Client: What is the target?

Consultant: CnrH, an RNA polymerase sigma factor from Rhodobacterales. The site in question is a mostly helical surface that mixes hydrophobic and charged side chains.

Client: Here is the target sequence: MLFPLFQYGFLHVSFDHQLKEALPHLWRYGFSLTRDRVQADDLVQDSVERALRKRKLWDQSQPLKPWVMKILLNVFRDRFRARNRLAEVPFEPEYSGSVEDRSVEDRSELNAVVARMQTLPETQLQALQLVAFGGLTYAECAEVLGVPTGTILSRVARARAKLNEDAAKAAPTLRSVT

And here is the starting minibinder: MKISIEKVLELIKEAIKDIPDPDQAYQIILIVAAAYLFKNSGDDEKEQEKLFEKKEKIYDYAKELYEEFLKKK

The predicted pose of the binder on its target:
């Protein structure tokens, strides 16, 4: 098969090059976890330093990005013991100052989707955020989170179903201005 | 109903203009981009995977909006 040869050729790219290509994904995911630019920068910096110290442990037959992403997630969990606090962002963009017909309707639907994300169970939100921001395949996300790939698929499917369901319309007390 | 990605990014830009904290604004950009991806992917896991393979384009748009926001601050 060509997969082993392709992966082997790709993995001859230097550690430093692969790490630089991973940095935007580390920052996006780190920011989604910390919700603060200074904390995200510090988290990413610490994770990169650990990756450099541990680089001999990296399996060169595998992509670097999932490995470094796992380091970042472990550093975050060790530091903060925090749940994903994304759902606790004060969401003031519920304002309805604009009067554009189609624009107002689109904004209301967007606000509803964001509010539904804040109701997601932590494990579903973690999976959704990693899939969205990690630059990883589903199998790689599963490796980072330490769960089977089927678990990632089911968590993402459930999260997406909740984001698209009309059930969120049944409990919008703070936004129900007619 | 599907919304174009360009339209979603315009709505994000409009929604965050009244948010004074750039970190809060950036977090909202990321949340909305992720929610939009999942809303538009359909129920099929293979369609979801295809959409997410193109997510770098979505992040390029979101990054441009965030950088424009930072320049105003």
């Amino acid at each position: 098969m060509l997969f082993p040869l392709f992966q082997y050729g790709f993995l001859h790219v230097s550690f430093d090059h692969q790490l630089k290509e991973a940095l935007p994904h580390l920052w996006r995911y780190g920011f989604s976890l910390t919700r603060d630019r200074v904390q995200a920068d510090d988290l990413v910096q610490d994770s990169v330093e650990r990756a450099l110290r541990k680089r001999k442990l990296w399996d060169q037959s595998q992509p670097l990005k999932p490995w470094v992403m796992k380091i970042l997630l472990n550093v975050f969990r060790d530091r903060f013991r925090a749940r994903n606090r994304l759902a606790e962002v004060p969401f003031e963009p519920e304002y309805s100052g604009s009067v554009e017909d189609r624009s107002v309707e689109d904004r209301s639907e967007l606000n509803a989707v964001v509010a539904r994300m804040q109701t997601l169970p932590e494990t579903q939100l973690q999976a959704l955020q990693l899939v969205a921001f990690g630059g990883l395949t589903y199998a790689e996300c599963a490796e980072v989170l330490g769960v089977p790939t089927g678990t990632i698929l089911s968590r993402v499917a459930r999260a997406r179903a909740k984001l698209n369901e009309d059930a969120a319309k049944a409990a919008p007390t703070l936004r129900s201005v007619t | 109903m599907k919304i174009s990605i360009e339209k979603v990014l315009e709505l994000i830009k409009e929604a965050i203009k009244d948010i004074p904290d750039p970190d809060q604004a950036y977090q909202i950009i990321l949340i909305v981009a992720a929610a939009y991806l999942f809303k538009n992917s359909g129920d099929d896991e293979k369609e979801q995977e295809k959409l997410f393979e193109k997510k770098e384009k979505i992040y390029d748009y979101a990054k441009e909006l965030y950088e424009e926001f930072l320049k105003k601050k």

What can you say about them?

Consultant: Every structure and binding verdict here is computed from a model of the interface, not measured. The starting binder has no reliably modelled position on the target.

Client: Take Tyr66→Phe, in the binder's third helix.

Consultant: Predicted affinity is essentially unchanged. Neither version docks convincingly, so there are no contacts by which to judge the missing hydroxyl. The start remains the current lead.

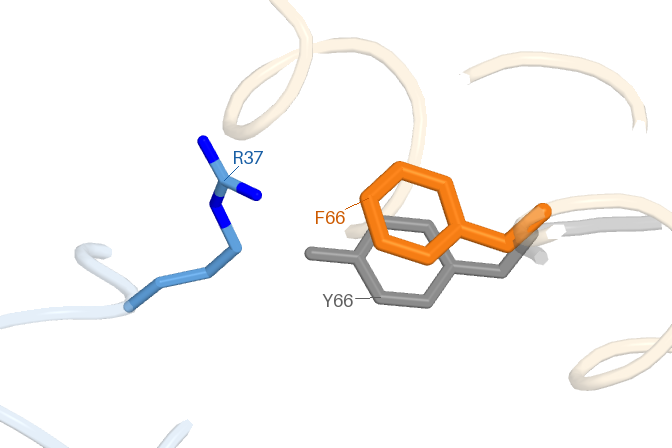
Tyr66→Phe near target Arg37, with the old side chain gray, the new one orange and target residues blue. Here and below, any dashes link polar atoms that lie close in one sampled model; the text follows the consensus of the predictions, so the two can differ.

Client: What about Ile31→Leu + Phe38→Lys, in the second helix?

Consultant: This candidate is a poorer predicted binder and is dropped. Trading an aromatic ring for a charge is the bigger chemical change, but without a dependable pose, contacts cannot explain the result.

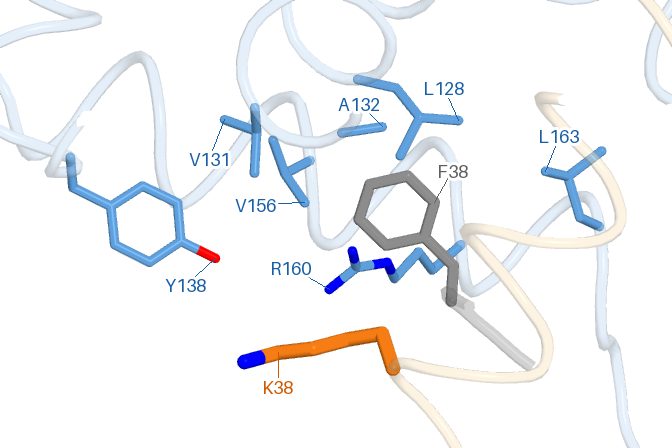
Phe38→Lys with target Leu128, Val131, Ala132, Val156 and Arg160.

Client: And Ile31→Met + Phe52→Asn?

Consultant: The pair is expected to enhance affinity and becomes the current lead. A credible pose appears, with Met31 against the target's Val114, Met117 and Gln118. Flexible methionine plausibly fits this largely hydrophobic patch. Asn52, in the third helix, makes no consistent contact, though it could help indirectly.

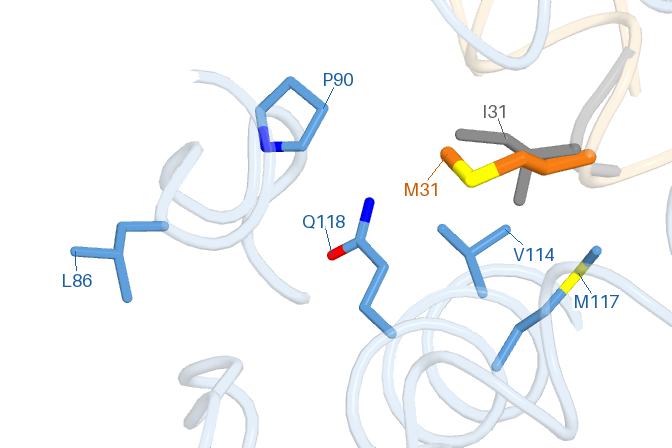
Ile31→Met with target Val114, Met117 and Gln118.

Client: Gln27→Met, in the second helix?

Consultant: Predicted affinity stays about level, so the lead stands. Glutamine rests against the target's Arg35, and methionine also reaches its Phe31 and Ser32. The wider contact brings no evident benefit here.

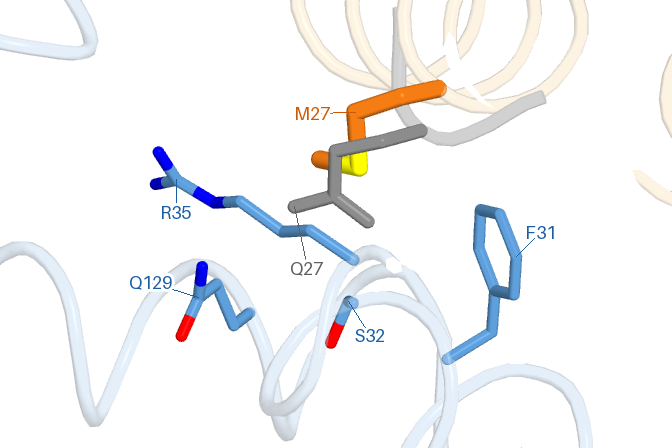
Gln27→Met with target Phe31, Ser32 and Arg35.

Client: How does Leu30→Trp + Lys39→His fare?

Consultant: It is a far poorer predicted binder, loses the defined pose and is discarded. In the lead, these second-helix residues both touch the target: Leu30 at Phe31 and Phe133, and Lys39 at Asn164, near the like-charged Arg116. Tryptophan may be too bulky, but histidine could also be responsible.

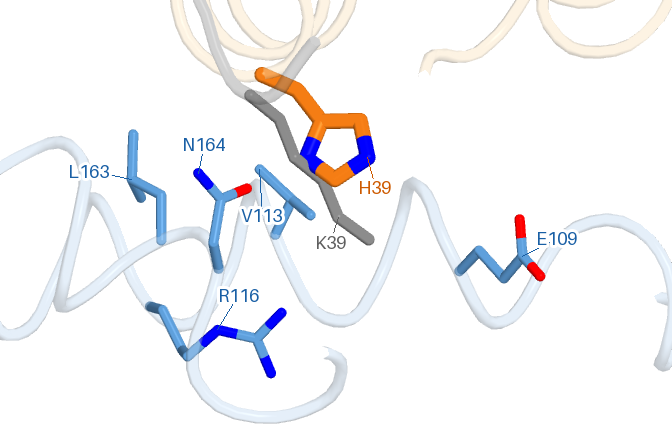
Lys39→His with target Arg116, Leu163 and Asn164.

Client: Lys7→Arg + Leu30→Met?

Consultant: Little change in binding is predicted, and neither is kept. Arginine preserves the first helix's salt bridge to target Asp106. Methionine keeps target Phe133 while exchanging its Phe31 for Arg28. Both substitutions conserve the chemistry, which may explain the tie.

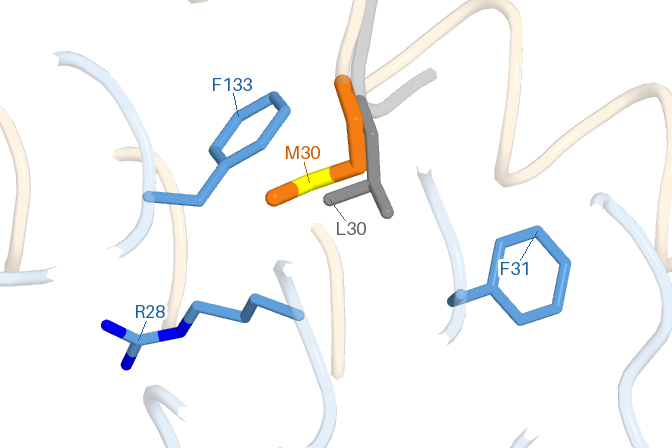
Leu30→Met with target Arg28, Phe31 and Phe133.

Client: Ala15→Met, in the first helix?

Consultant: This is neither a better nor a poorer predicted binder, so the lead holds. Alanine grazes target Leu110, while the longer methionine lies against target Arg107, apparently to no advantage.

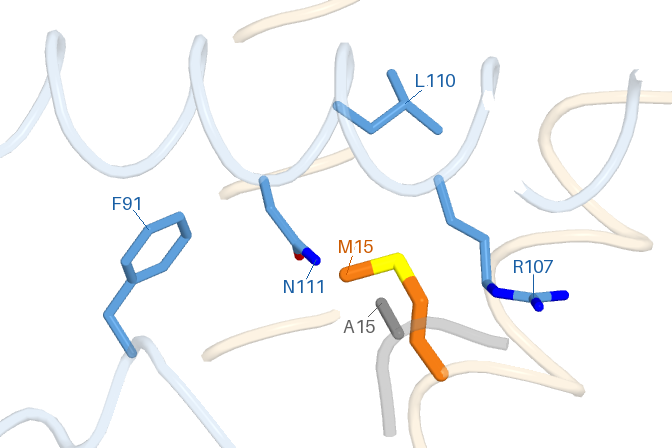
Ala15→Met with target Arg107 and Leu110.

Client: What does Ala35→Leu + Glu45→Leu do?

Consultant: It is predicted to weaken binding, leaves the docking uncertain and is set aside. Ala35, in the second helix, sits against target Val113, where leucine may not fit. Glu45, in the third, hydrogen-bonds to the backbone of target Tyr138, which a leucine side chain cannot do. Either could matter.

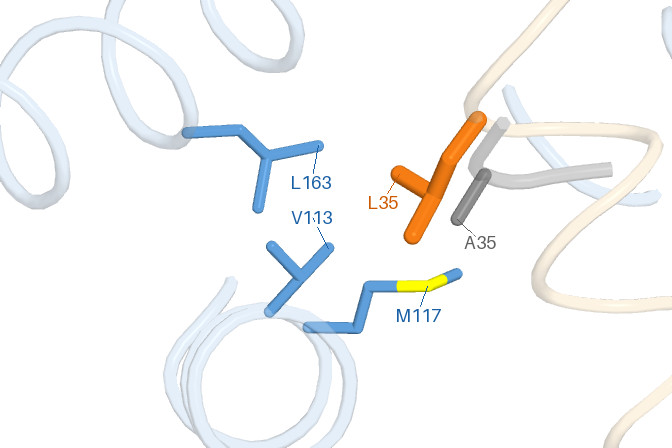
Ala35→Leu with target Val113, Met117 and Leu163.

Client: Asp18→Lys + Gln48→Leu?

Consultant: Predicted affinity is higher, making this the current lead. Asp18, in the first helix, has no lasting contact, whereas lysine forms a salt bridge with target Asp106. In the third helix, Gln48 only brushes target Tyr138, while leucine settles against it. Opposite charges and hydrophobic packing both make sense, and the credit cannot be divided.

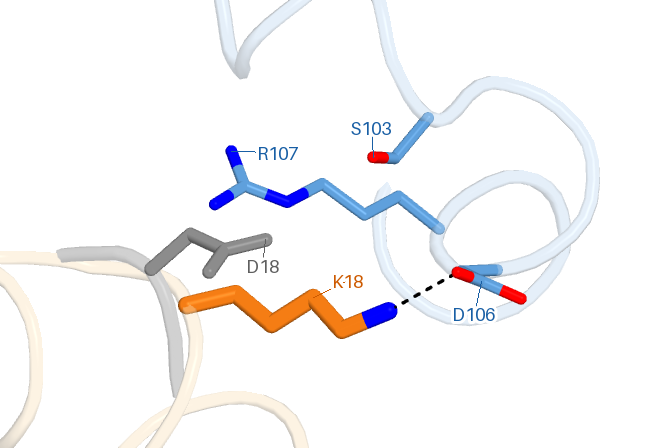
Asp18→Lys with target Ser103, Asp106 and Arg107, the old binder overlaid on the new pose.

Client: What about Tyr66→Phe on this lead?

Consultant: Here it is expected to reduce affinity and is rejected. Tyrosine lightly touches the target's Trp27, Phe31 and Arg37, and phenylalanine retains only the last. Binder Lys63 also loses target Trp27. The hydroxyl may help seat this edge, something the earlier, undocked comparison could not reveal.

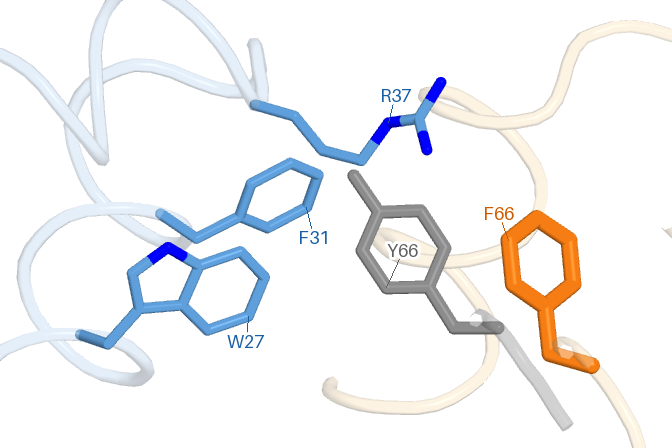
Tyr66→Phe with target Trp27, Phe31 and Arg37.

Client: Glu45→Ile + Glu56→Leu, both in the third helix?

Consultant: Predicted affinity is far lower, no trustworthy pose remains, and the lead stays. The pair removes Glu45's hydrogen bond to the backbone of target Tyr138 and Glu56's salt bridge to target Arg28. Hydrocarbon side chains can replace neither, though their separate costs are unknown.

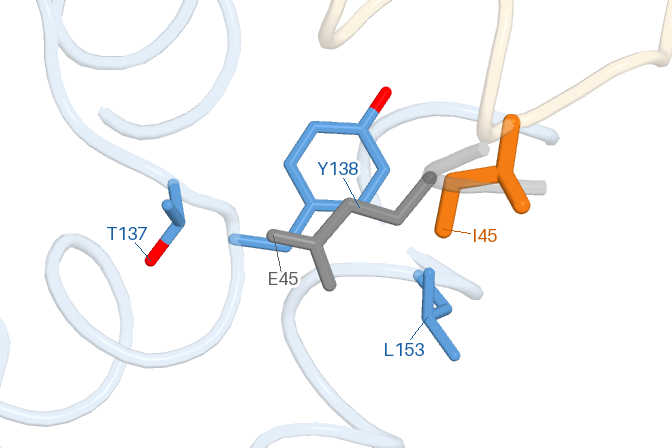
Glu45→Ile with target Thr137, Tyr138 and Leu153.

Client: Tyr59→Phe, in the same helix?

Consultant: This is a better predicted binder and takes over as the current lead. Both rings lie against the target's Arg28 and Phe133. Tyrosine's hydrogen bond to the backbone of target Ala132 disappears, but binder Lys55 now makes one there. The ring seems to be what counts, with lysine perhaps the better-placed donor.

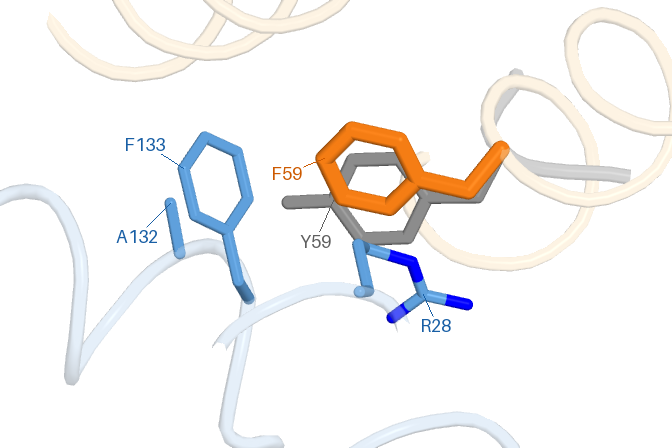
Tyr59→Phe with target Arg28, Ala132 and Phe133.

Client: Leu30→Gln?

Consultant: No real shift in affinity is expected, so leucine stays. It contacts the target's Arg28, Phe31 and Phe133. Glutamine keeps Phe133, meets Ser32 and hydrogen-bonds to Arg28's backbone, possibly offsetting the lost hydrophobic contact.

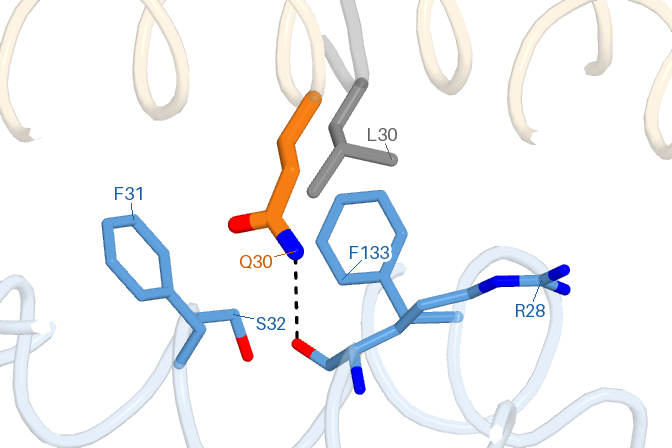
Leu30→Gln with target Arg28, Phe31, Ser32 and Phe133.

Client: Gln24→Asp + Gln27→Met, in the second helix?

Consultant: Together they are predicted to strengthen binding, and the current lead now carries both. Asp24 keeps target Pro93 but gives up glutamine's hydrogen bond to the backbone of target Glu94. Met27 leaves the target's Arg35 for its Phe31, Ser32 and Phe91, and binder Met31 also reaches Phe91. This hydrophobic cluster may be the reason. However, Met27 alone was neutral on an earlier lead, so neither substitution can claim the gain.

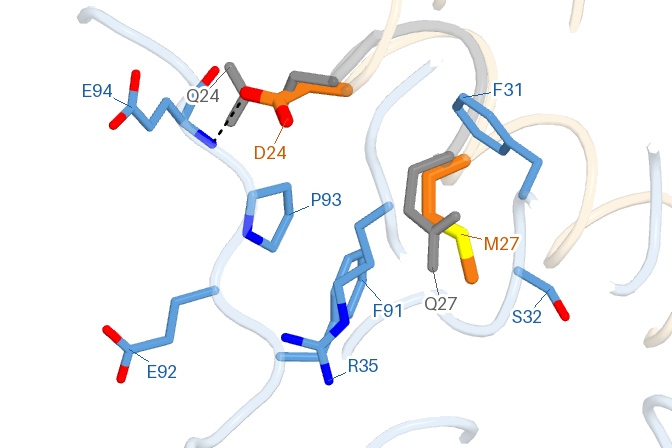
Gln24→Asp + Gln27→Met with target Phe31, Ser32, Arg35, Phe91, Pro93 and Glu94.

Client: Leu30→Met + Leu37→Phe?

Consultant: These are expected to reduce affinity sharply and are not adopted. Met30 keeps leucine's partners. Further along the second helix, Leu37 nestles against target Ala132, whereas phenylalanine merely skims target Val131. Since Met30 was tolerated in an earlier pair, the larger ring is the likelier cause, though it is not isolated.

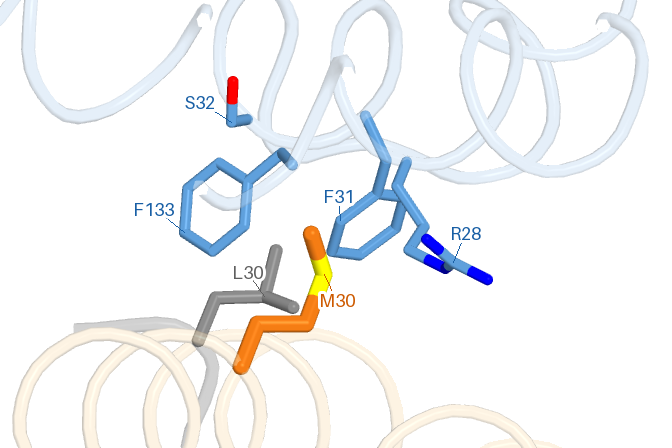
Leu30→Met with target Arg28, Phe31, Ser32 and Phe133.

Client: Gly42→Thr, in the loop between the second and third helices?

Consultant: The result is a much poorer predicted binder, so glycine stays. Its backbone hydrogen-bonds to target Arg160, while threonine makes only glancing contact with that residue and target Tyr138. Distant contacts with the target's Pro93, Tyr95 and Ser96 also vanish. The loop may need a backbone shape that glycine adopts easily and branched threonine resists.

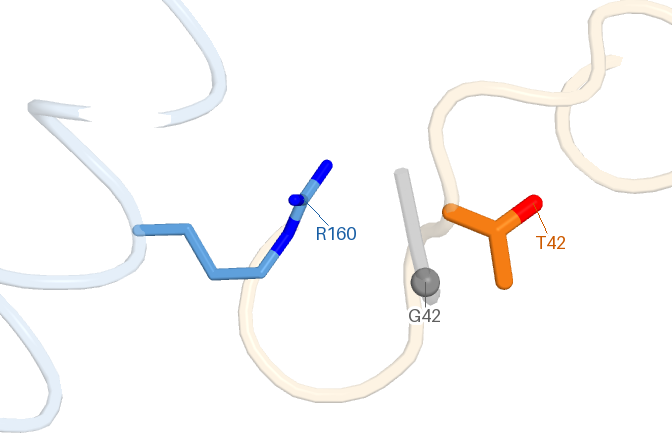
Gly42→Thr with target Arg160.

Client: Ser41→Asp, in that same loop?

Consultant: Predicted affinity is much lower, and the lead is unchanged. Serine hydrogen-bonds to target Arg160 through both backbone and side chain. Aspartate forms a salt bridge instead, but the pose shifts and binder Lys7 loses its salt bridge to target Glu109. Precise geometry seems to matter more here than added charge.

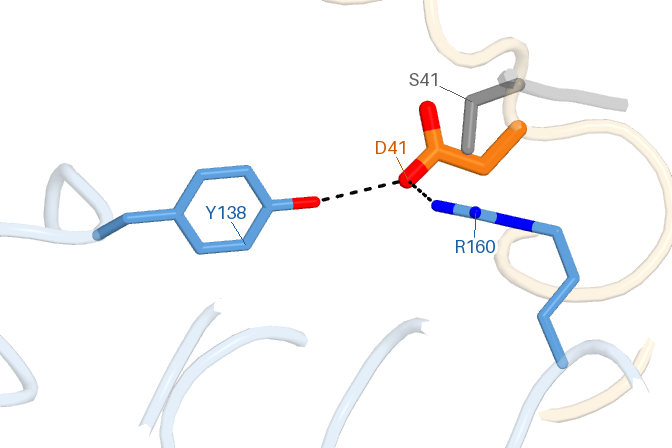
Ser41→Asp with target Tyr138 and Arg160.

Client: Which design comes out best overall?

Consultant: The one carrying Asp18→Lys + Gln24→Asp + Gln27→Met + Ile31→Met + Gln48→Leu + Phe52→Asn + Tyr59→Phe. It is a far better predicted binder than the start, with a confidently modelled interface.

Its sequence is: MKISIEKVLELIKEAIKKIPDPDDAYMIILMVAAAYLFKNSGDDEKELEKLNEKKEKIFDYAKELYEEFLKKK

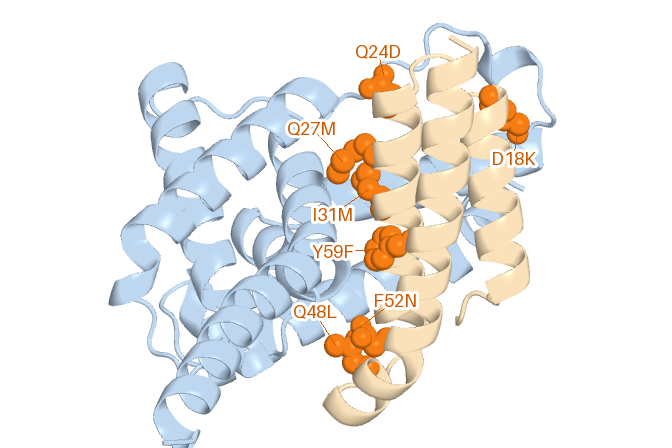
The final complex, with the target pale blue, the binder pale orange and side chains that differ from the start as orange spheres.

Client: So what does this target want from a binder?

Consultant: The predictions favor a hydrophobic center. Binder Met27 and Met31 share the target's Phe91, with Met31 also covering Val114 and Met117. Binder Phe38 meets the target's Leu128, Val131, Ala132 and Val156, Phe59 lies on its Arg28 and Phe133, and Leu48 rests on its Tyr138. Binder position 30 accepts leucine, glutamine or, in one pairing, methionine.

Around that center, they favor matched polar partners: binder Lys7 and Lys18 for target Glu109 and Asp106, binder Glu56 for target Arg28, and binder Glu45 and Lys55 for the target backbone at Tyr138 and Ala132. The binder's loop holds target Arg160 through Ser41, Gly42 and Asp43.

On the binder, the predictions argue against aspartate at 41, threonine at 42 and removing Tyr66's hydroxyl. More tentatively, because these substitutions came in pairs, they advise against extra bulk at 30, 35 or 37, lysine at 38, and hydrophobic replacements for Glu45 and Glu56.